# Shaping a minibinder against segregation and condensation protein B

The target was segregation and condensation protein B from an unclassified Lactobacillus, possibly a single domain of it.

Target sequence: MNFEAVFESLLFLAGEDGIEVEKLTKTYQLSDEDALSYMIKLQKLYKNDENRGLEIVEVDQTFFMKTKGELAPQIDLFLEKYMGKGLSNSELNTLAIVAFRQPIMRVQVDELRGVNSAQILHNLEAKKMIRSTKSNAPGRPKVYRTTSYFLQYFDLKNLRELPTLQTQQKDEKQKELF

Starting 74-residue minibinder: SEKAERARRIYRVMTPDEYEDFERLIRKAEEGGEEELERLLEDIADIARIRYFLAVKAGRGEEFKEPYEDVLRR

The target's site combined helical residues, including Leu92, Ala96, Phe100 and Phe154, with loop residues such as Leu162 and Pro163. The binder met it mainly through helix 3.

All structures and binding outcomes here were computed, and none was measured. Each trial altered the template, meaning the best binder up to that point.

## Trial 1: Arg60→His

Arg60→His was predicted to be tolerated, with essentially no change. In helix 4, arginine had hydrogen-bonded to the target's Asn89 and Leu87 backbone, while histidine made no lasting contact. Those bonds therefore seemed dispensable. The template kept Arg60.

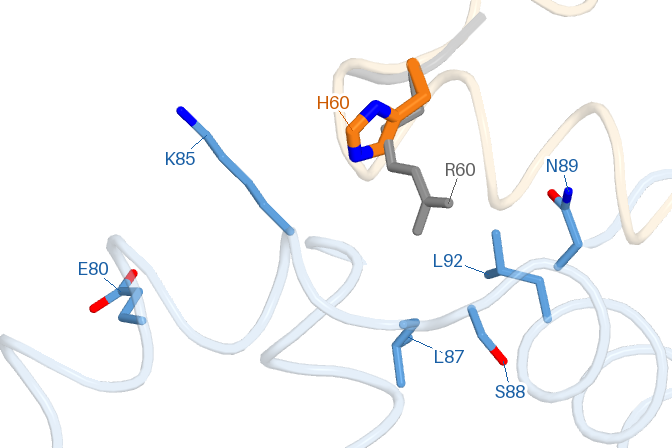
Arg60→His near target Leu87 and Asn89, with the old side chain gray, the new one orange and target residues blue. Each close-up shows one of several predicted models, with close polar atoms joined by dashes; the description keeps to bonds found in a majority of the models.

## Trial 2: Arg51→Met

Arg51→Met came out ahead in the prediction and entered the template. This helix 3 position had rested against target Leu92 and Asn93, and methionine added Asn89. A flexible, uncharged side chain probably filled the space without the cost of partly burying a charge.

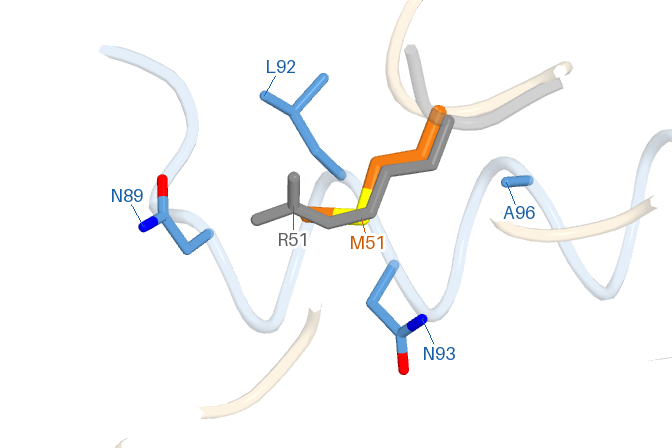
Arg51→Met beside target Asn89, Leu92 and Asn93.

## Trial 3: Ile44→Phe

Ile44→Phe was predicted to bind worse. Isoleucine, in helix 3, had no persistent target contact, and the ring only grazed target Leu112. Binder Tyr11 and Arg24 lost hydrogen bonds to the target backbone, suggesting that the added bulk disturbed its surroundings for little return.

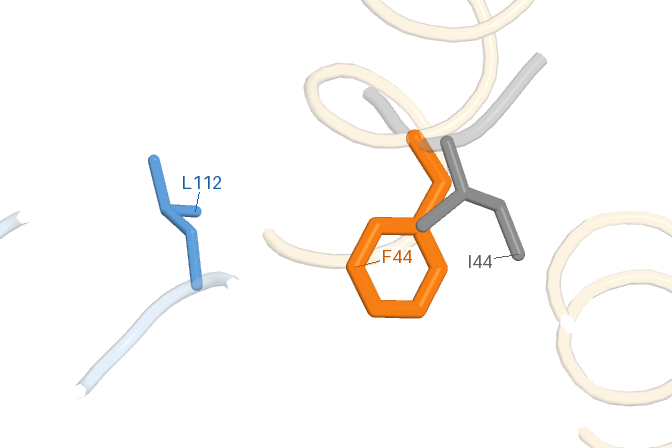
Ile44→Phe near target Leu112.

## Trial 4: Tyr19→Leu/Met51→Ala/Arg60→Glu

With Tyr19→Leu/Met51→Ala/Arg60→Glu, predicted binding was far weaker. Alanine merely brushed the target surface that methionine had covered, glutamate lost arginine's hydrogen bonds, and position 19 had no stable contact either way. Lost packing was a plausible cause, though no substitution was isolated.

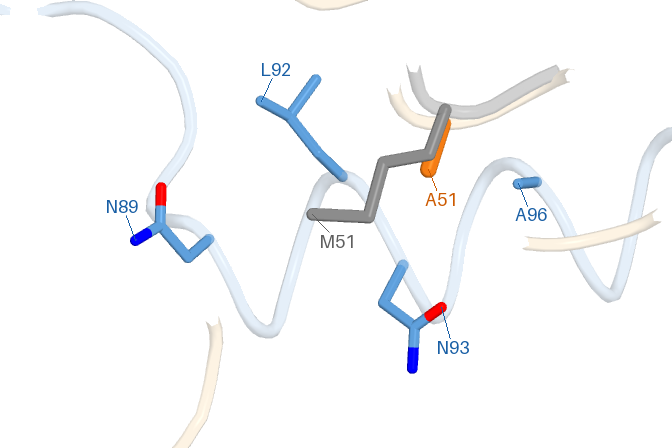
Met51→Ala facing target Asn89, Leu92, Asn93 and Ala96.

## Trial 5: Asp46→Ile/Ile47→Tyr/Lys57→Trp

Asp46→Ile/Ile47→Tyr/Lys57→Trp fell far behind in the prediction, and the binder could not be placed reliably. In the template, Asp46 had lain against target Phe100 and Thr164, Ile47 against Ile97, Phe100 and Leu112, and Lys57 against Phe154. Larger side chains may have crowded helix 3's binding face.

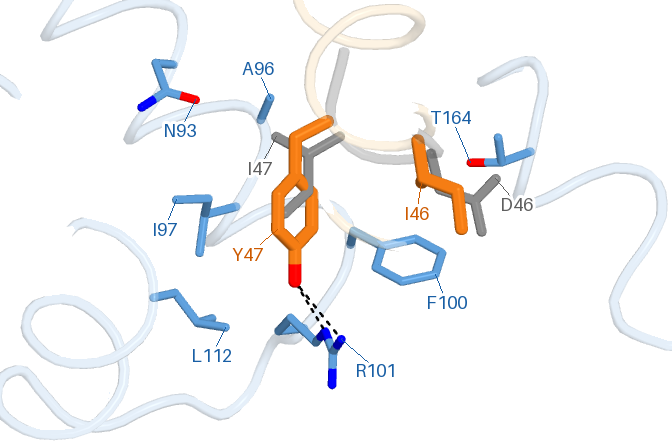
Ile47→Tyr and Asp46→Ile around target Ile97, Phe100, Leu112 and Thr164.

## Trial 6: Ala58→Tyr

Ala58→Tyr was inferior by the score. Alanine, in helix 3, had scarcely reached the target. Tyrosine contacted target Leu87, Tyr153 and Phe154 and hydrogen-bonded to the backbone of Lys85 and Leu87. These added contacts did not explain the decline.

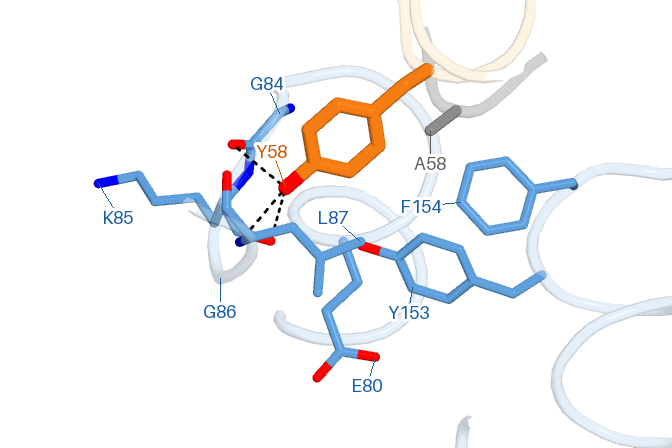
Ala58→Tyr among target Lys85, Leu87, Tyr153 and Phe154.

## Trial 7: Leu54→Asn

Leu54→Asn was predicted to be severely damaging. Leucine had nestled against target Phe150 and Phe154. With asparagine, the binder adopted a different pose, and the new residue hydrogen-bonded to the Phe154 backbone. A polar amide apparently could not replace nonpolar packing against these rings.

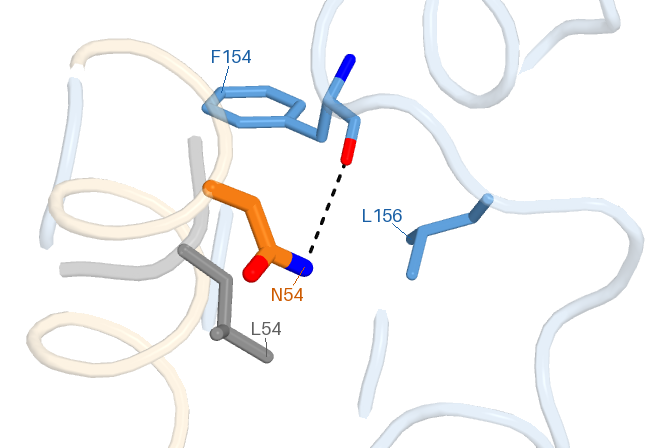
Leu54→Asn near target Phe154 and Leu156, with the old binder laid onto the new pose.

## Trial 8: Tyr11→Leu

Predicted binding was weaker with Tyr11→Leu. The helix 1 tyrosine had hydrogen-bonded to the target's Leu112 backbone, whereas leucine, which has no hydroxyl, made no regular contact. Losing that bond may have mattered, although contacts shifted elsewhere too, including new ones with target Phe178.

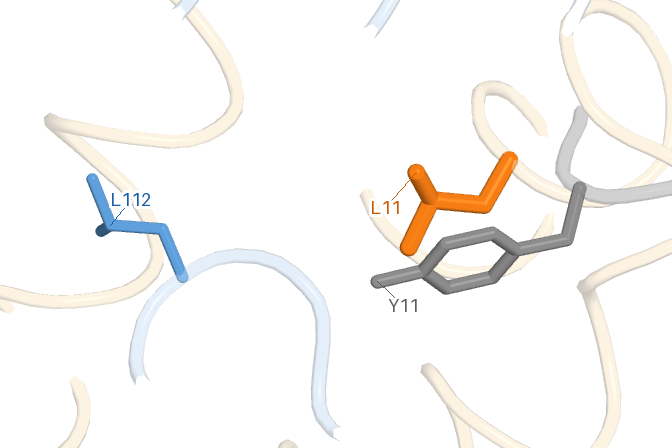
Tyr11→Leu near target Leu112.

## Trial 9: Glu18→Ile/Met51→Arg/Phe53→Leu

Glu18→Ile/Met51→Arg/Phe53→Leu came out behind in the prediction. Isoleucine gave up the loop glutamate's hydrogen bond to target Ser90 and salt bridge with Arg113, and Leu53 no longer reached target Leu156. Arginine hydrogen-bonded to target Asn89 but undid trial 2's gain. Any of these could have contributed.

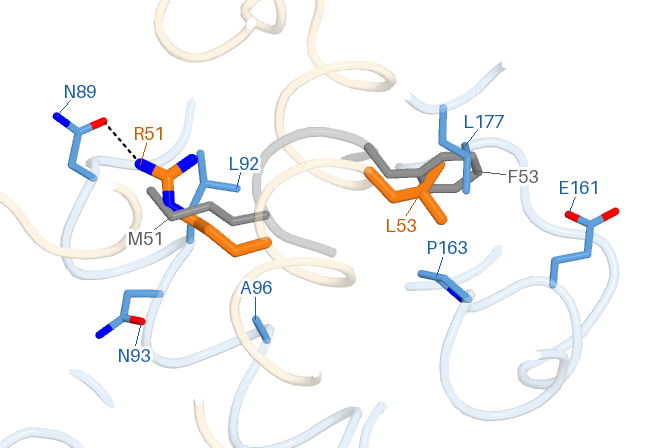
Met51→Arg and Phe53→Leu with target Asn89, Leu92, Asn93 and Pro163.

## Trial 10: Asp46→Leu/Leu54→Gln/Phe64→Glu

Asp46→Leu/Leu54→Gln/Phe64→Glu was predicted to bind much worse, with no dependable pose. Asp46 had contacted target Phe100 and Thr164, while Phe64 had only skimmed Asn89 and Leu92. Replacing Leu54 with another amide echoed trial 7, making it a likely but unproven cause.

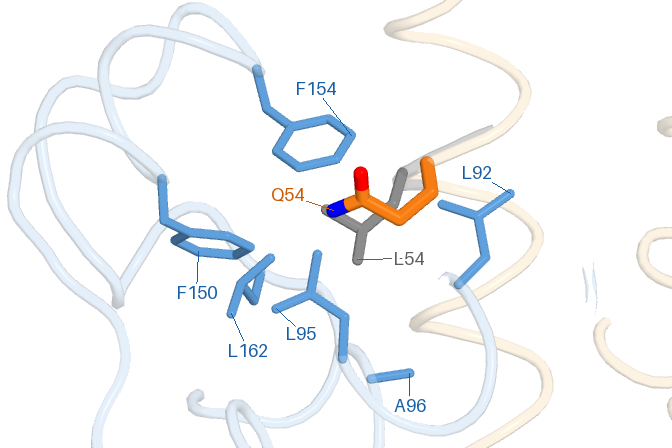
Leu54→Gln near target Phe150 and Phe154, with the variant laid onto the template's pose.

## Trial 11: Glu63→Gln

Glu63→Gln left predicted binding about the same, and the template stood. The helix 4 glutamate had hardly met target Asn89, and glutamine formed no consistent contact. Charge seemed unimportant at this peripheral position.

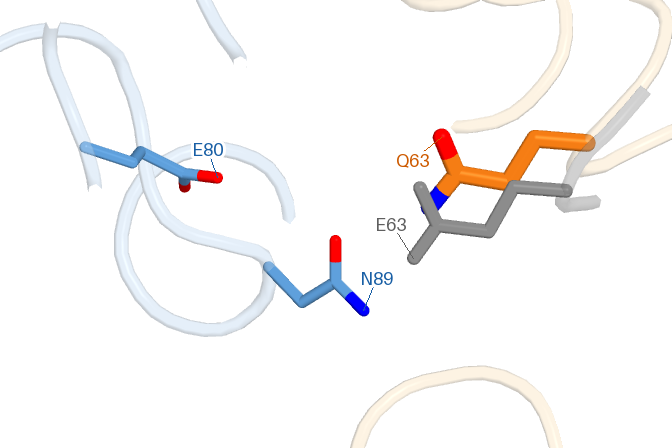
Glu63→Gln near target Glu80 and Asn89.

## Trial 12: Ile50→Phe

Ile50→Phe was markedly inferior by the score. Isoleucine, in the middle of helix 3, had fitted among target Ala96, Phe100, Pro163 and Thr164. The ring reached Ala99 and Leu162 but lost Thr164, and binder Asp43 and Asp46 also lost contacts. The pocket was probably too tight for it.

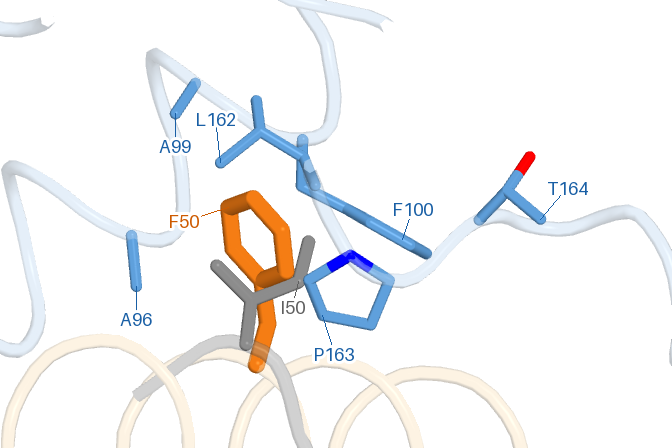
Ile50→Phe among target Ala96, Ala99, Phe100, Leu162 and Pro163.

## Trial 13: Asp43→Pro/Leu54→Asp/Phe64→Tyr

Asp43→Pro/Leu54→Asp/Phe64→Tyr was predicted to be highly damaging, and its placement was uncertain. Proline, which can distort helices, removed the aspartate that had paired with target Arg101. Asp54 put a charge where leucine had met the target's aromatic rings. Either might have outweighed the change at peripheral position 64.

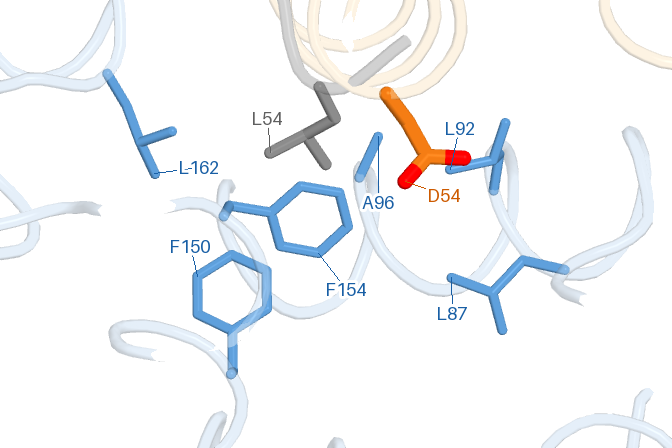
Leu54→Asp near target Phe150 and Phe154, with the variant laid onto the template's pose.

## Trial 14: Phe64→Leu

Phe64→Leu was neutral in the prediction and was not carried forward. Leucine lost the ring's faint contact with target Asn89 and Leu92, suggesting that this helix 4 position had contributed little.

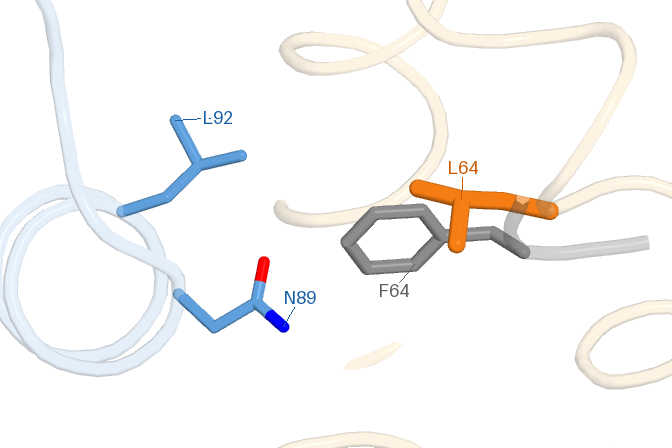
Phe64→Leu near target Asn89 and Leu92.

## Trial 15: Met14→Leu/Ile50→Lys/Leu54→Ala

Predicted binding was much weaker with Met14→Leu/Ile50→Lys/Leu54→Ala, and no convincing pose emerged. Met14 had been marginal, lying near target Asn89 and Asn93. A charge in the pocket at position 50 and a shortened side chain at 54 were likelier causes, though their effects could not be separated.

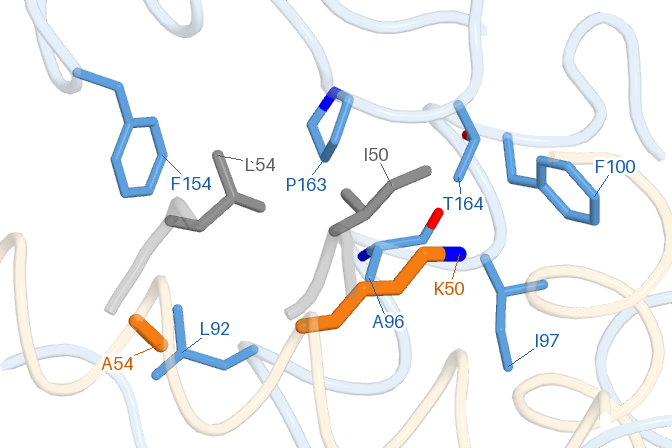
Ile50→Lys and Leu54→Ala near target Ala96, Phe100 and Phe154, with the variant laid onto the template's pose.

## Trial 16: Lys3→Leu/Thr15→Ile/Ile44→Phe

Lys3→Leu/Thr15→Ile/Ile44→Phe was predicted to be advantageous, and all three joined the template. Leu3, in helix 1, and Phe44 contacted target Leu177 and Phe178, respectively, where their predecessors had no steady partners. Ile15 kept threonine's loop contact with target Asn93. The binder's Met14 backbone gained a hydrogen bond to target Asn89, while Tyr11 lost its bond to Leu112.

Covering the target's nonpolar tail may have helped, but the credit belonged to the combination: Phe44 alone had been predicted to bind worse.

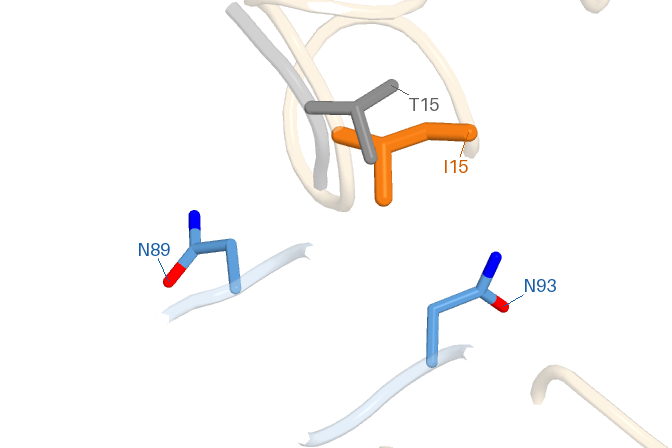
Thr15→Ile beside target Asn89 and Asn93.

## Trial 17: Phe53→Tyr

Phe53→Tyr came out far behind in the prediction. The helix 3 ring had lain against target Leu156, Glu161, Leu162 and Pro163, and tyrosine kept only Leu162 and Pro163. Its hydroxyl may have prevented the ring from seating fully. Leucine had also lost Leu156 in trial 9, hinting that shape mattered here.

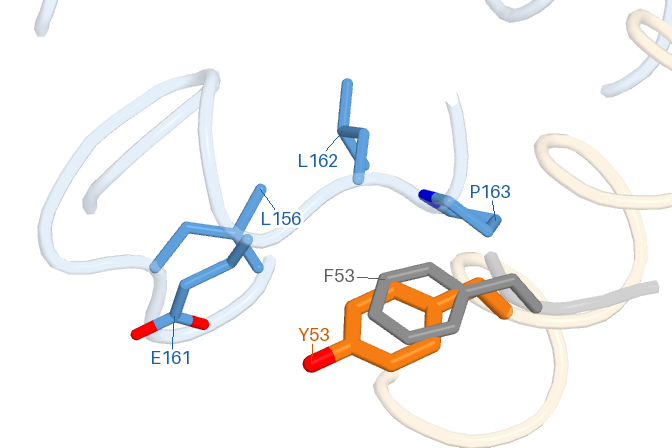
Phe53→Tyr against target Leu156, Glu161, Leu162 and Pro163.

## Trial 18: Arg6→Ile/Ala45→Tyr/Arg60→Lys

Arg6→Ile/Ala45→Tyr/Arg60→Lys was predicted to bind worse. Binder Arg6 and Ala45 had both touched target Phe178, and neither replacement did. Lysine preserved arginine's hydrogen bonds to target Leu87 and Asn89, so a looser hold on the tail was the more plausible explanation.

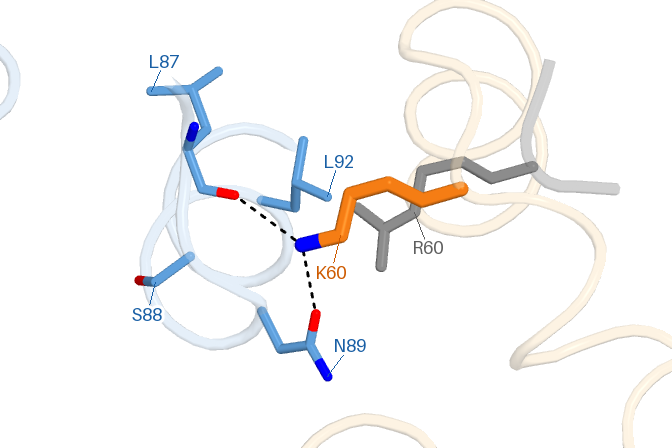
Arg60→Lys beside target Leu87 and Asn89.

## The final design

The best design came from trial 16 and carried Lys3→Leu/Thr15→Ile/Ile44→Phe/Arg51→Met. It was predicted to bind far better than the starting design, with a confidently modelled interface.

Final sequence: SELAERARRIYRVMIPDEYEDFERLIRKAEEGGEEELERLLEDFADIARIMYFLAVKAGRGEEFKEPYEDVLRR

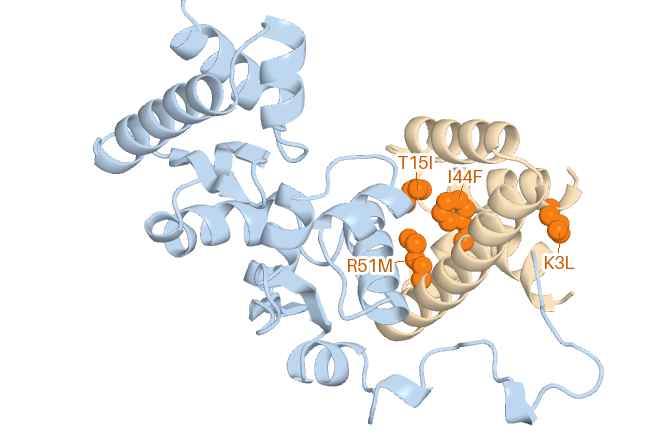
The final complex, with the target pale blue, the binder pale orange and side chains that differ from the start as orange spheres.

## What this target wants from a binder

The predictions favored a closely fitted, nonpolar face on binder helix 3: a medium-sized aliphatic residue, Ile50, by target Ala96 and Phe100, an unadorned ring, Phe53, by Leu156 and Pro163, and Leu54 against Phe150 and Phe154. Uncharged Met51 was preferred over arginine beside target Leu92. Binder Ile47 completed this face, though it was never changed alone.

Around that core, the best model retained salt bridges from binder Glu18 and Asp43 to target Arg113 and Arg101, neither tested in isolation. It also enclosed target Leu177 and Phe178 with residues including Leu3 and Phe44, which were favored only together with Ile15. Binder positions 60, 63 and 64 each tolerated the single substitution tried there.

The predictions argued against a ring at binder position 50, a hydroxyl on the ring at 53, polar residues at 54, tyrosine at 58 and leucine in place of Tyr11. Overall, they favored a good fit over simply adding contacts.